# Side-chain substitutions in an antibody Fv against a lysophospholipase L1-like esterase

## The starting complex

The starting design is an antibody Fv modelled against a lysophospholipase L1-like esterase from Pseudomonadota.

Target: MLLLMLGTNDLKARFSVTPADIASALQVLLDEIRRCNAGPNGGQPELIVMAPAPIEEVGSLGEIFVGGAAKSRELAARYRQVAEAQGATFVDAGAIIRVSPVDGVHFEADQHRRLGEHLVGVVRGVAGD

Starting design: VH: QVQLQQSGPELVRPGASVKMSCKASGYTFTNFYMHWVKQRPGQALEWIGMIRPRNGSTTLNQKFRGKATLNVDKSSNTAYMQLSSLTSEDSAVYYCARLNLNYAYWGQGTTLTVSS VL: DIQMTQSPASLSASVGETVTITCRASENILILVTWYQQKQGKSPQLLVYNAGLLEEGVPSRFSGSGSGTQFSLKINSLQPEDFGGYFCQHLLRKRSTFGGGTKLEVK

Predicted complex (target, then binder):
């Protein structure tokens, strides 16, 4: 079983990428994972794809992520499409947790705990019979 | 848009068999498990079982072993359920459903009436 | 086998009231509960998944809560369209179990 939450750093203004570009990069990564696990036994890990929580353009990171808040709000829908194309379980972190009001990007400790508790359930649901 | 289109109503005699279908569209059929559910009039939903379309493997509720048989045709994106040795207790609406931990999509149901 | 015990089996209420429907699991199932509405003659409609996450398009007067063995669906300020059937489900990728259901009727 493999859990992926990626894409927040791609929202930095210096990269000049669209939400579609970020989702396409995720698709390429999942295709690589599928190739690496396609051994003689045909075993493939169960995949859980998580969209990152939307960011805020505040605090010390606000200038680094200019324009990223709007892009981040599109990631969940696009990541869901990628997850469905791969037969992966989709998790929307933005439905569970919020980013810190201090830097708009990272999670406070209580939000990390909340996400972790939710993910234990998701992992058990995927792994259970 | 995910859609599950089930076959029409069936009227059959006791002791017969029936085969009903569930045609999937709007998603990659082999990527998700297909579940089957029974609901008698005015009663709770009962889980019958599931089938993995990629390889045809199934898990059945023990109550339905010997009663229900699940199959798929990958080329037509269609799941099938056969019910055998029908009795009046099999009269119900039968649903196919694509169930995932985060979302659920249901067919419209197939009504089976077993009458002498 | 996990059993889902839903209560009440039936409930009468007026428009504008707030109601709560409960499900108890026979063992700890974490957050793996789904809630549905079912109108007579219709297929189930998803309301809440993973115990507390609201499906897109579902009015915010619906809310789910709980974890472990105790779960609730709350409907604030009932509307005429909210009368009908409700049931919980313990959902795994490969397996499912349903609660007995609740019939919500207009008083």
């Amino acid at each position: 079983m493999l859990l992926l939450m990626l894409g927040t750093n791609d929202l930095k203004a210096r990269f000049s990428v669209t939400p579609a570009d970020i989702a396409s990069a995720l698709q390429v990564l999942l295709d690589e994972i599928r190739r690496c696990n396609a051994g003689p036994n045909g075993g493939q890990p169960e995949l859980i794809v998580m969209a990152p929580a939307p960011i805020e353009e505040v605090g010390s990171l606000g200038e680094i992520f200019v324009g990223g808040a709007a892009k981040s709000r599109e990631l969940a829908a696009r990541y869901r499409q990628v997850a469905e194309a791969q037969g992966a379980t989709f998790v929307d972190a933005g439905a569970i947790i919020r980013v810190s009001p201090v830097d708009g990007v990272h999670f406070e400790a209580d939000q990390h705990r909340r996400l972790g508790e939710h993910l234990v359930g998701v992992v058990r649901g995927v792994a259970g019979d | 848009q995910v859609q599950l289109q089930q076959s029409g109503p069936e009227l059959v005699r006791p002791g017969a068999s029936v085969k009903m279908s569930c045609k999937a569209s709007g998603y990659t059929f082999t990527n998700f498990y297909m579940h089957w559910v029974k609901q008698r009039p005015g009663q709770a939903l009962e889980w019958i079982g599931m089938i993995r379309p990629r390889n045809g493997s199934t898990t059945l509720n023990q109550k339905f072993r010997g009663k229900a048989t699940l199959n798929v045709d990958k080329s037509s994106n269609t799941a099938y359920m056969q019910l055998s040795s029908l009795t009046s207790e099999d009269s119900a609406v039968y649903y196919c459903a694509r169930l995932n931990l985060n979302y659920a999509y249901w067919g419209q149901g197939t009504t089976l009436t077993v009458s002498s | 086998d996990i059993q889902m015990t839903q209560s009440p089996a039936s409930l009468s209420a007026s428009v504008g009231e707030t109601v709560t429907i409960t499900c108890r699991a026979s063992e700890n199932i974490l957050i793996l509960v789904t809630w549905y509405q079912q109108k007579q003659g219709k297929s189930p409609q998803l309301l809440v998944y993973n115990a507390g996450l609201l499906e897109e398009g579902v009015p915010s007067r619906f809310s789910g809560s709980g974890s472990g063995t105790q779960f609730s669906l709350k409907i604030n300020s009932l509307q005429p369209e909210d009368f009908g059937g409700y049931f919980c489900q313990h959902l795994l990728r490969k397996r499912s179990t349903f609660g007995g259901g609740t019939k919500l009727e207009v008083k």

Numbering is sequential along each chain. Binder residues are labelled VH or VL, and all others belong to the target. Structures and binding outcomes are predictions, with no measurement behind them.

VH sits against the helix bearing Arg80 and Glu84 and the strand at Phe90, while VL lies along the helix running from His118 to Val126. Each round modifies the best design so far, called the template.

## VH CDR3 and the CDR1 loops

In round 1, the predicted affinity of VH p.Leu101Phe is severely compromised. The leucine rests against target Val122, Gly125 and Val126, whereas the variant cannot be placed reliably. A rigid aromatic ring is probably too bulky for this site.

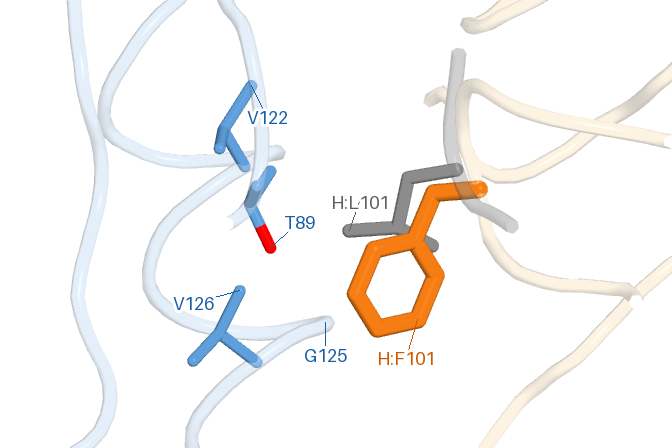
VH p.Leu101Phe near Val122, Gly125 and Val126, with the old side chain gray, the new one orange and target residues blue. The close-ups each come from a single predicted structure, whose polar contacts are dashed; the text goes by what most predictions agree on, which may be fewer bonds.

In round 2, predicted binding for VH p.Tyr105Ser with VL p.Leu32Thr is far weaker than for the template. VH Tyr105 only grazes Arg80 and Glu84, while VL Leu32 lies against Arg124 and Gly125. Both replacements are smaller and more polar, but no dependable complex emerges to show which matters.

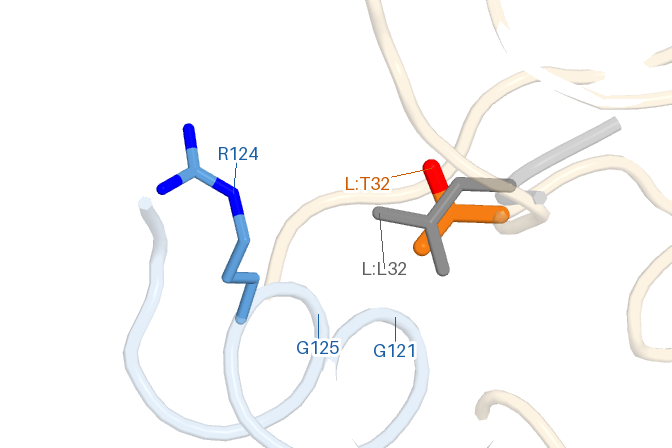
VL p.Leu32Thr with target Gly121, Arg124 and Gly125.

In round 3, there is reason to expect that VH p.Asn31Phe with VL p.Ile29Asn strengthens binding. VH position 31 trades a hydrogen bond to the Ala85 backbone for packing against Arg34 and Gln86, and still touches Gly87. VL position 29 makes no lasting contact in either form. The ring may profit from covering the nonpolar stems of two long side chains, although its contribution is not isolated. Both substitutions enter the template.

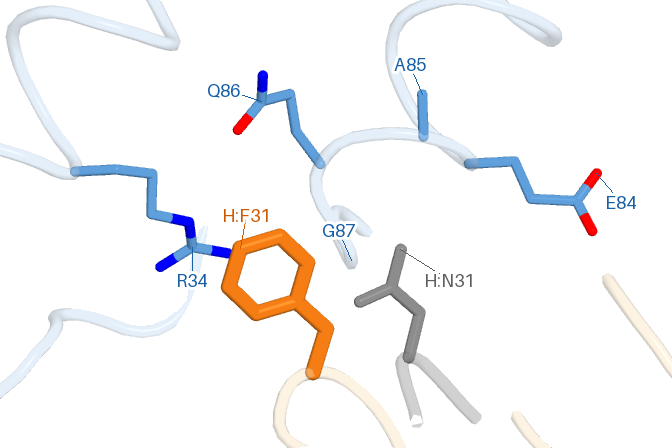
VH p.Asn31Phe with target Arg34, Ala85, Gln86 and Gly87.

## VL CDR2 and CDR3

In round 4, VL p.Gly52Phe is predicted to make binding stronger. The glycine has no stable contact, whereas phenylalanine reaches His118. Packing one ring against another plausibly buries surface that was previously unused. The substitution is carried forward.

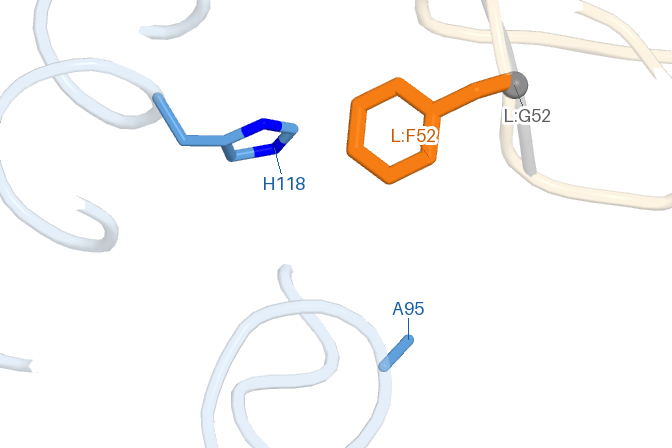
VL p.Gly52Phe with target Ala95 and His118.

In round 5, VL p.Phe52Asn with VL p.Leu92Thr ranks below the template for predicted binding. VL Asn52 gives up His118 and merely brushes Ala95. VL Thr92 loses the leucine's contacts with Gly128 and Asp129 and scarcely reaches Gly125. Reduced nonpolar coverage at either position could be responsible, and the template stands.

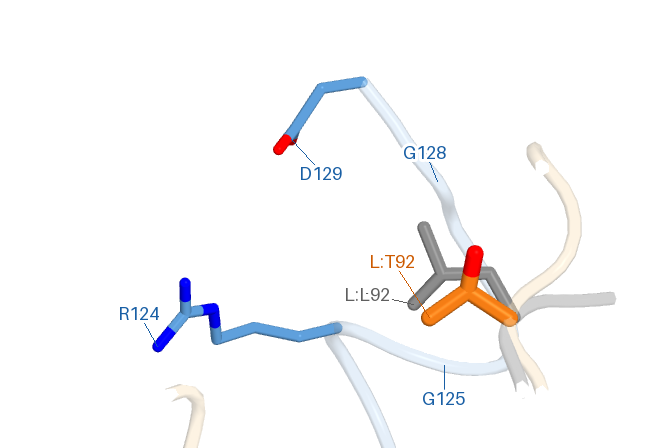
VL p.Leu92Thr with target Gly125, Gly128 and Asp129.

In round 6, the predicted affinity of VL p.Lys94Arg is essentially unaltered. The lysine has no persistent partner in this template, and arginine adds a hydrogen bond to the Ala127 backbone. Such a bond at the edge of the site may do little more than replace one to water. Lysine is retained.

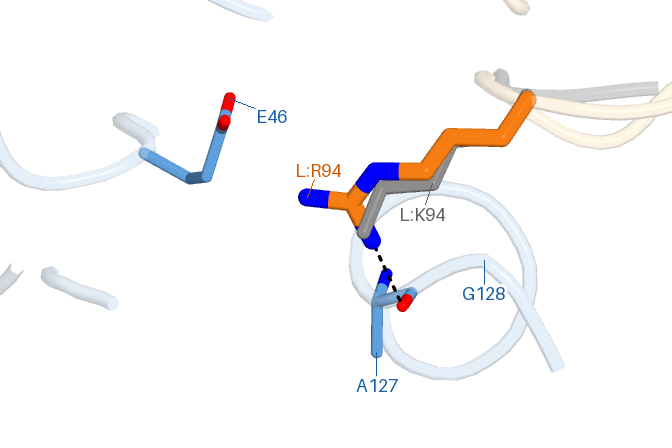
VL p.Lys94Arg with target Ala127 and Gly128.

In round 7, computed binding for VL p.Phe52Asp with VL p.Leu92Thr falls far below that of the template. VL Asp52 loses His118 and finds no other partner, while VL Thr92 touches Gly125 and Gly128 but not Asp129. This variant differs from that of round 5 only at VL position 52, suggesting that a negative charge suits the spot even less than a neutral amide.

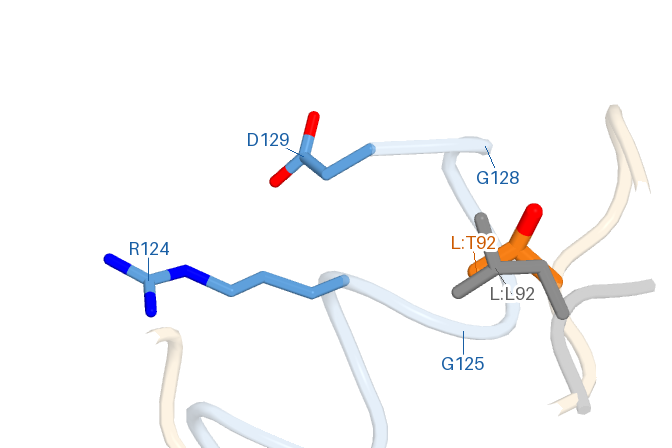
VL p.Leu92Thr with target Arg124, Gly125, Gly128 and Asp129.

## The CDR1 loops and their VL neighbours

In round 8, VH p.Phe32Ser with VL p.Arg93Leu is expected to strengthen binding. VH Ser32 gives up the ring's packing on Glu84 and Gly87, keeping only a faint contact with the latter. VL Leu93 loses the salt bridge to Glu46 but preserves the contact with Val126 and the backbone hydrogen bond to Gly125.

These losses do not explain the gain. The Fv may settle differently, since VH Tyr33 now meets Glu46, VH Arg54 bonds to the Asn37 backbone, and VH Arg98 exchanges its Glu84 salt bridge for a bond to that residue's backbone. Both substitutions join the template, with neither credited alone.

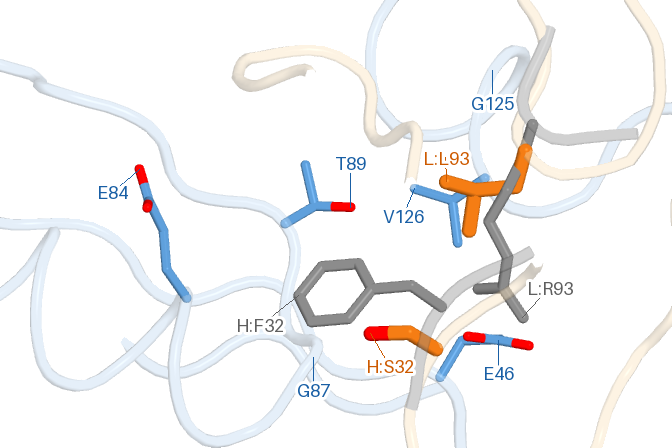
VL p.Arg93Leu and VH p.Phe32Ser with target Glu46, Glu84, Gly87, Gly125 and Val126.

In round 9, VL p.Leu30Tyr with VL p.Glu55Ala makes no appreciable difference to predicted binding. VL Tyr30 keeps the leucine's contacts with Gly121 and Arg124, adding Val120 and a hydrogen bond to Arg124. VL Ala55 removes a salt bridge to Arg80. The effects may cancel, or both may be small, and neither substitution is kept.

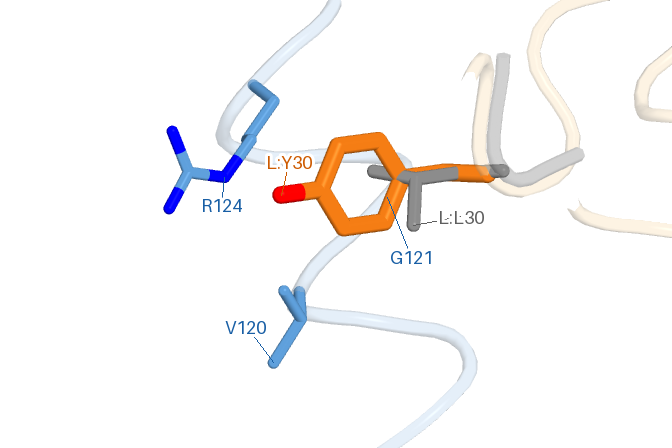
VL p.Leu30Tyr with target Val120, Gly121 and Arg124.

In round 10, VL p.Leu32Thr alone ranks lower than the template for modelled binding. Threonine loses the contacts with Arg124 and Gly125, and the neighbouring VL Leu30 and VL Ile31 both lose Gly121. Glycines leave a helix face open to close packing, which leucine seems long enough to exploit and threonine does not.

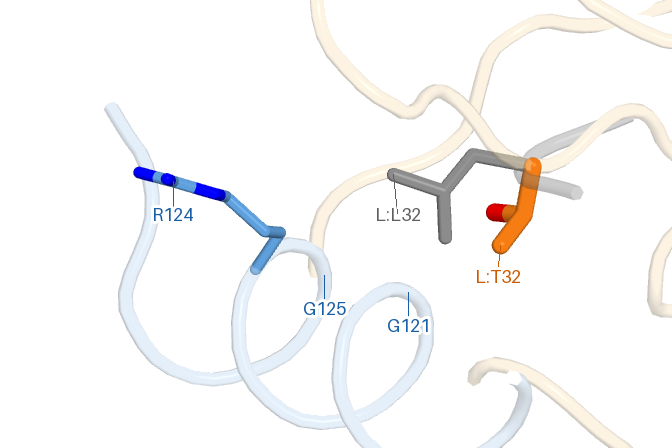
VL p.Leu32Thr with target Gly121, Arg124 and Gly125.

In round 11, the predicted affinity of VL p.Leu93Phe is compromised. The ring retains Val126 and the Gly125 backbone bond, and adds contact with Glu46. However, VL Leu92 loses Gly128, VL Arg95 loses its bond to Asp129, and VH Arg54 loses its bond to Asn37. The broader side chain may displace the surrounding loops, so leucine stays.

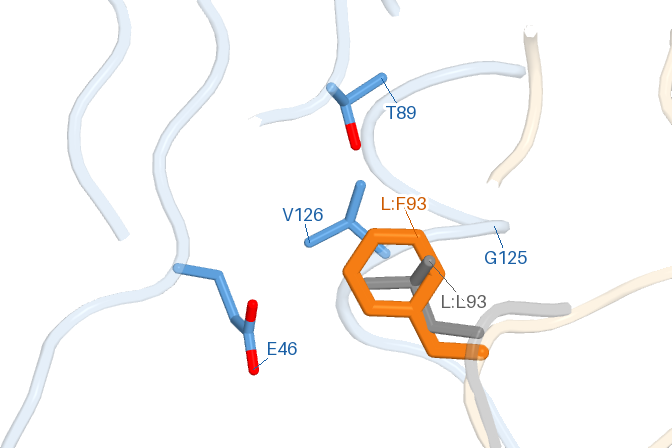
VL p.Leu93Phe with target Glu46, Gly125 and Val126.

In round 12, predicted binding for VL p.Leu32Thr with VL p.Leu53Pro is much weaker than for the template. VL Thr32 again leaves Arg124 and Gly125, only skimming His118 and Val122. VL Pro53 rests on Ala95, which the leucine hardly touched, yet VH Leu101 loses Gly125. The drop exceeds that in round 10, perhaps because proline constrains the CDR2 backbone unfavorably.

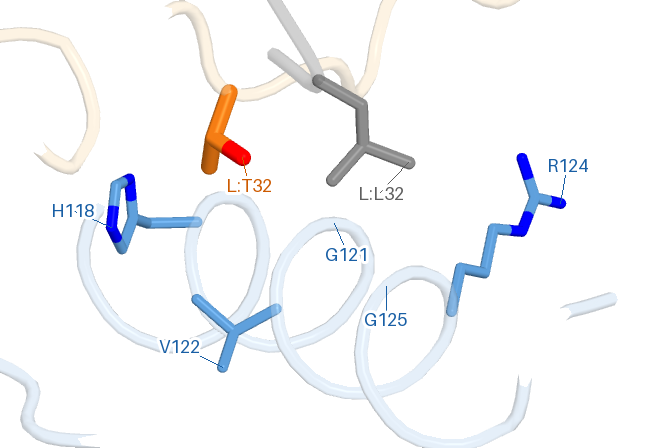
VL p.Leu32Thr with target His118, Val122, Arg124 and Gly125.

## VH CDR3 and VL CDR2

In round 13, VH p.Asn102Trp with VL p.Phe52Asn is expected to weaken binding greatly. In the template, VH Asn102 packs against Phe90 and hydrogen-bonds to its backbone, while its own backbone bonds to Arg80. The variant has no credible binding geometry. Tryptophan may crowd this polar site, but the removal of the ring that meets His118 prevents a clean attribution.

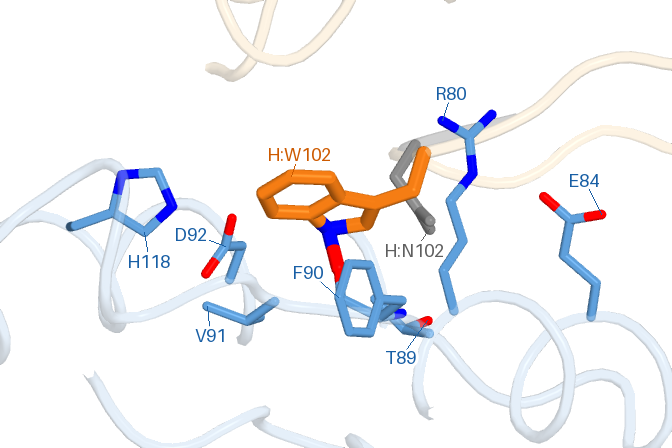
VH p.Asn102Trp with target Arg80, Thr89 and Phe90.

In round 14, VH p.Leu101Trp with VH p.Tyr103Phe makes predicted binding far weaker. VH Leu101 sits against Thr89, Val122 and Gly125, and VH Tyr103 against Glu84, but the variant's position is unresolved. Excess bulk at VH position 101 would agree with round 1, although the missing tyrosine hydroxyl could also contribute.

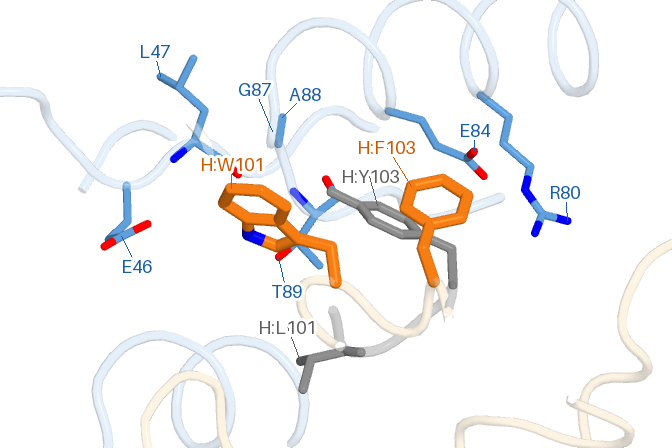
VH p.Leu101Trp and VH p.Tyr103Phe, laid onto the template's pose, with target Arg80, Glu84 and Thr89.

## The final complex

The best design is the round 8 variant, which has a confidently modelled interface and far stronger predicted binding than the start. It carries VH p.Asn31Phe and p.Phe32Ser, together with VL p.Ile29Asn, p.Gly52Phe and p.Arg93Leu.

Final design: VH: QVQLQQSGPELVRPGASVKMSCKASGYTFTFSYMHWVKQRPGQALEWIGMIRPRNGSTTLNQKFRGKATLNVDKSSNTAYMQLSSLTSEDSAVYYCARLNLNYAYWGQGTTLTVSS VL: DIQMTQSPASLSASVGETVTITCRASENNLILVTWYQQKQGKSPQLLVYNAFLLEEGVPSRFSGSGSGTQFSLKINSLQPEDFGGYFCQHLLLKRSTFGGGTKLEVK

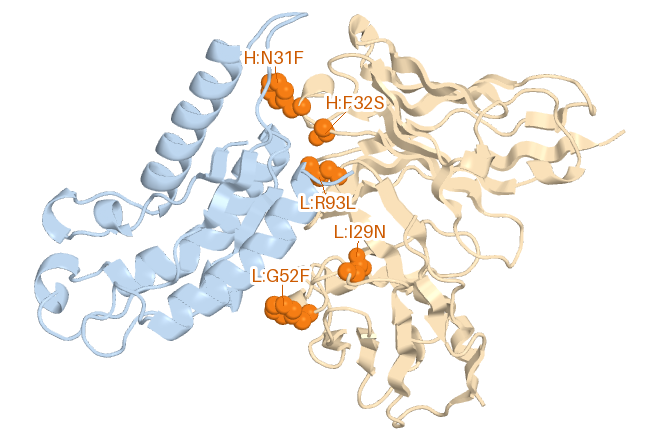
The whole final complex, with the target pale blue, the binder pale orange and side chains that differ from the start as orange spheres.

## What the target asks of a binder

The predictions favor medium-sized aliphatic side chains along the target helix that carries Gly121 and Gly125, notably leucine at VH 101, VL 32 and VL 93. They also favor an aromatic ring at VL 52 to meet His118. Support for phenylalanine at VH 31, serine at VH 32 and leucine at VL 92 comes only from paired substitutions.

Polar contacts surround this packing. VH Asn102 bonds to the Phe90 backbone, VH Tyr33 and VH Arg52 engage Glu46, and VL Lys94 and VL Arg95 engage Asp129, although their individual worth is not established.

The predictions disfavor aromatic bulk at VH 101 and VL 93, threonine at VL 32 and aspartate at VL 52. Proline at VL 53 also appears unfavorable, as, less certainly, does tryptophan at VH 102. Overall they favor side chains that fit without displacing their neighbours, since an added contact or hydrogen bond does not by itself ensure stronger predicted binding.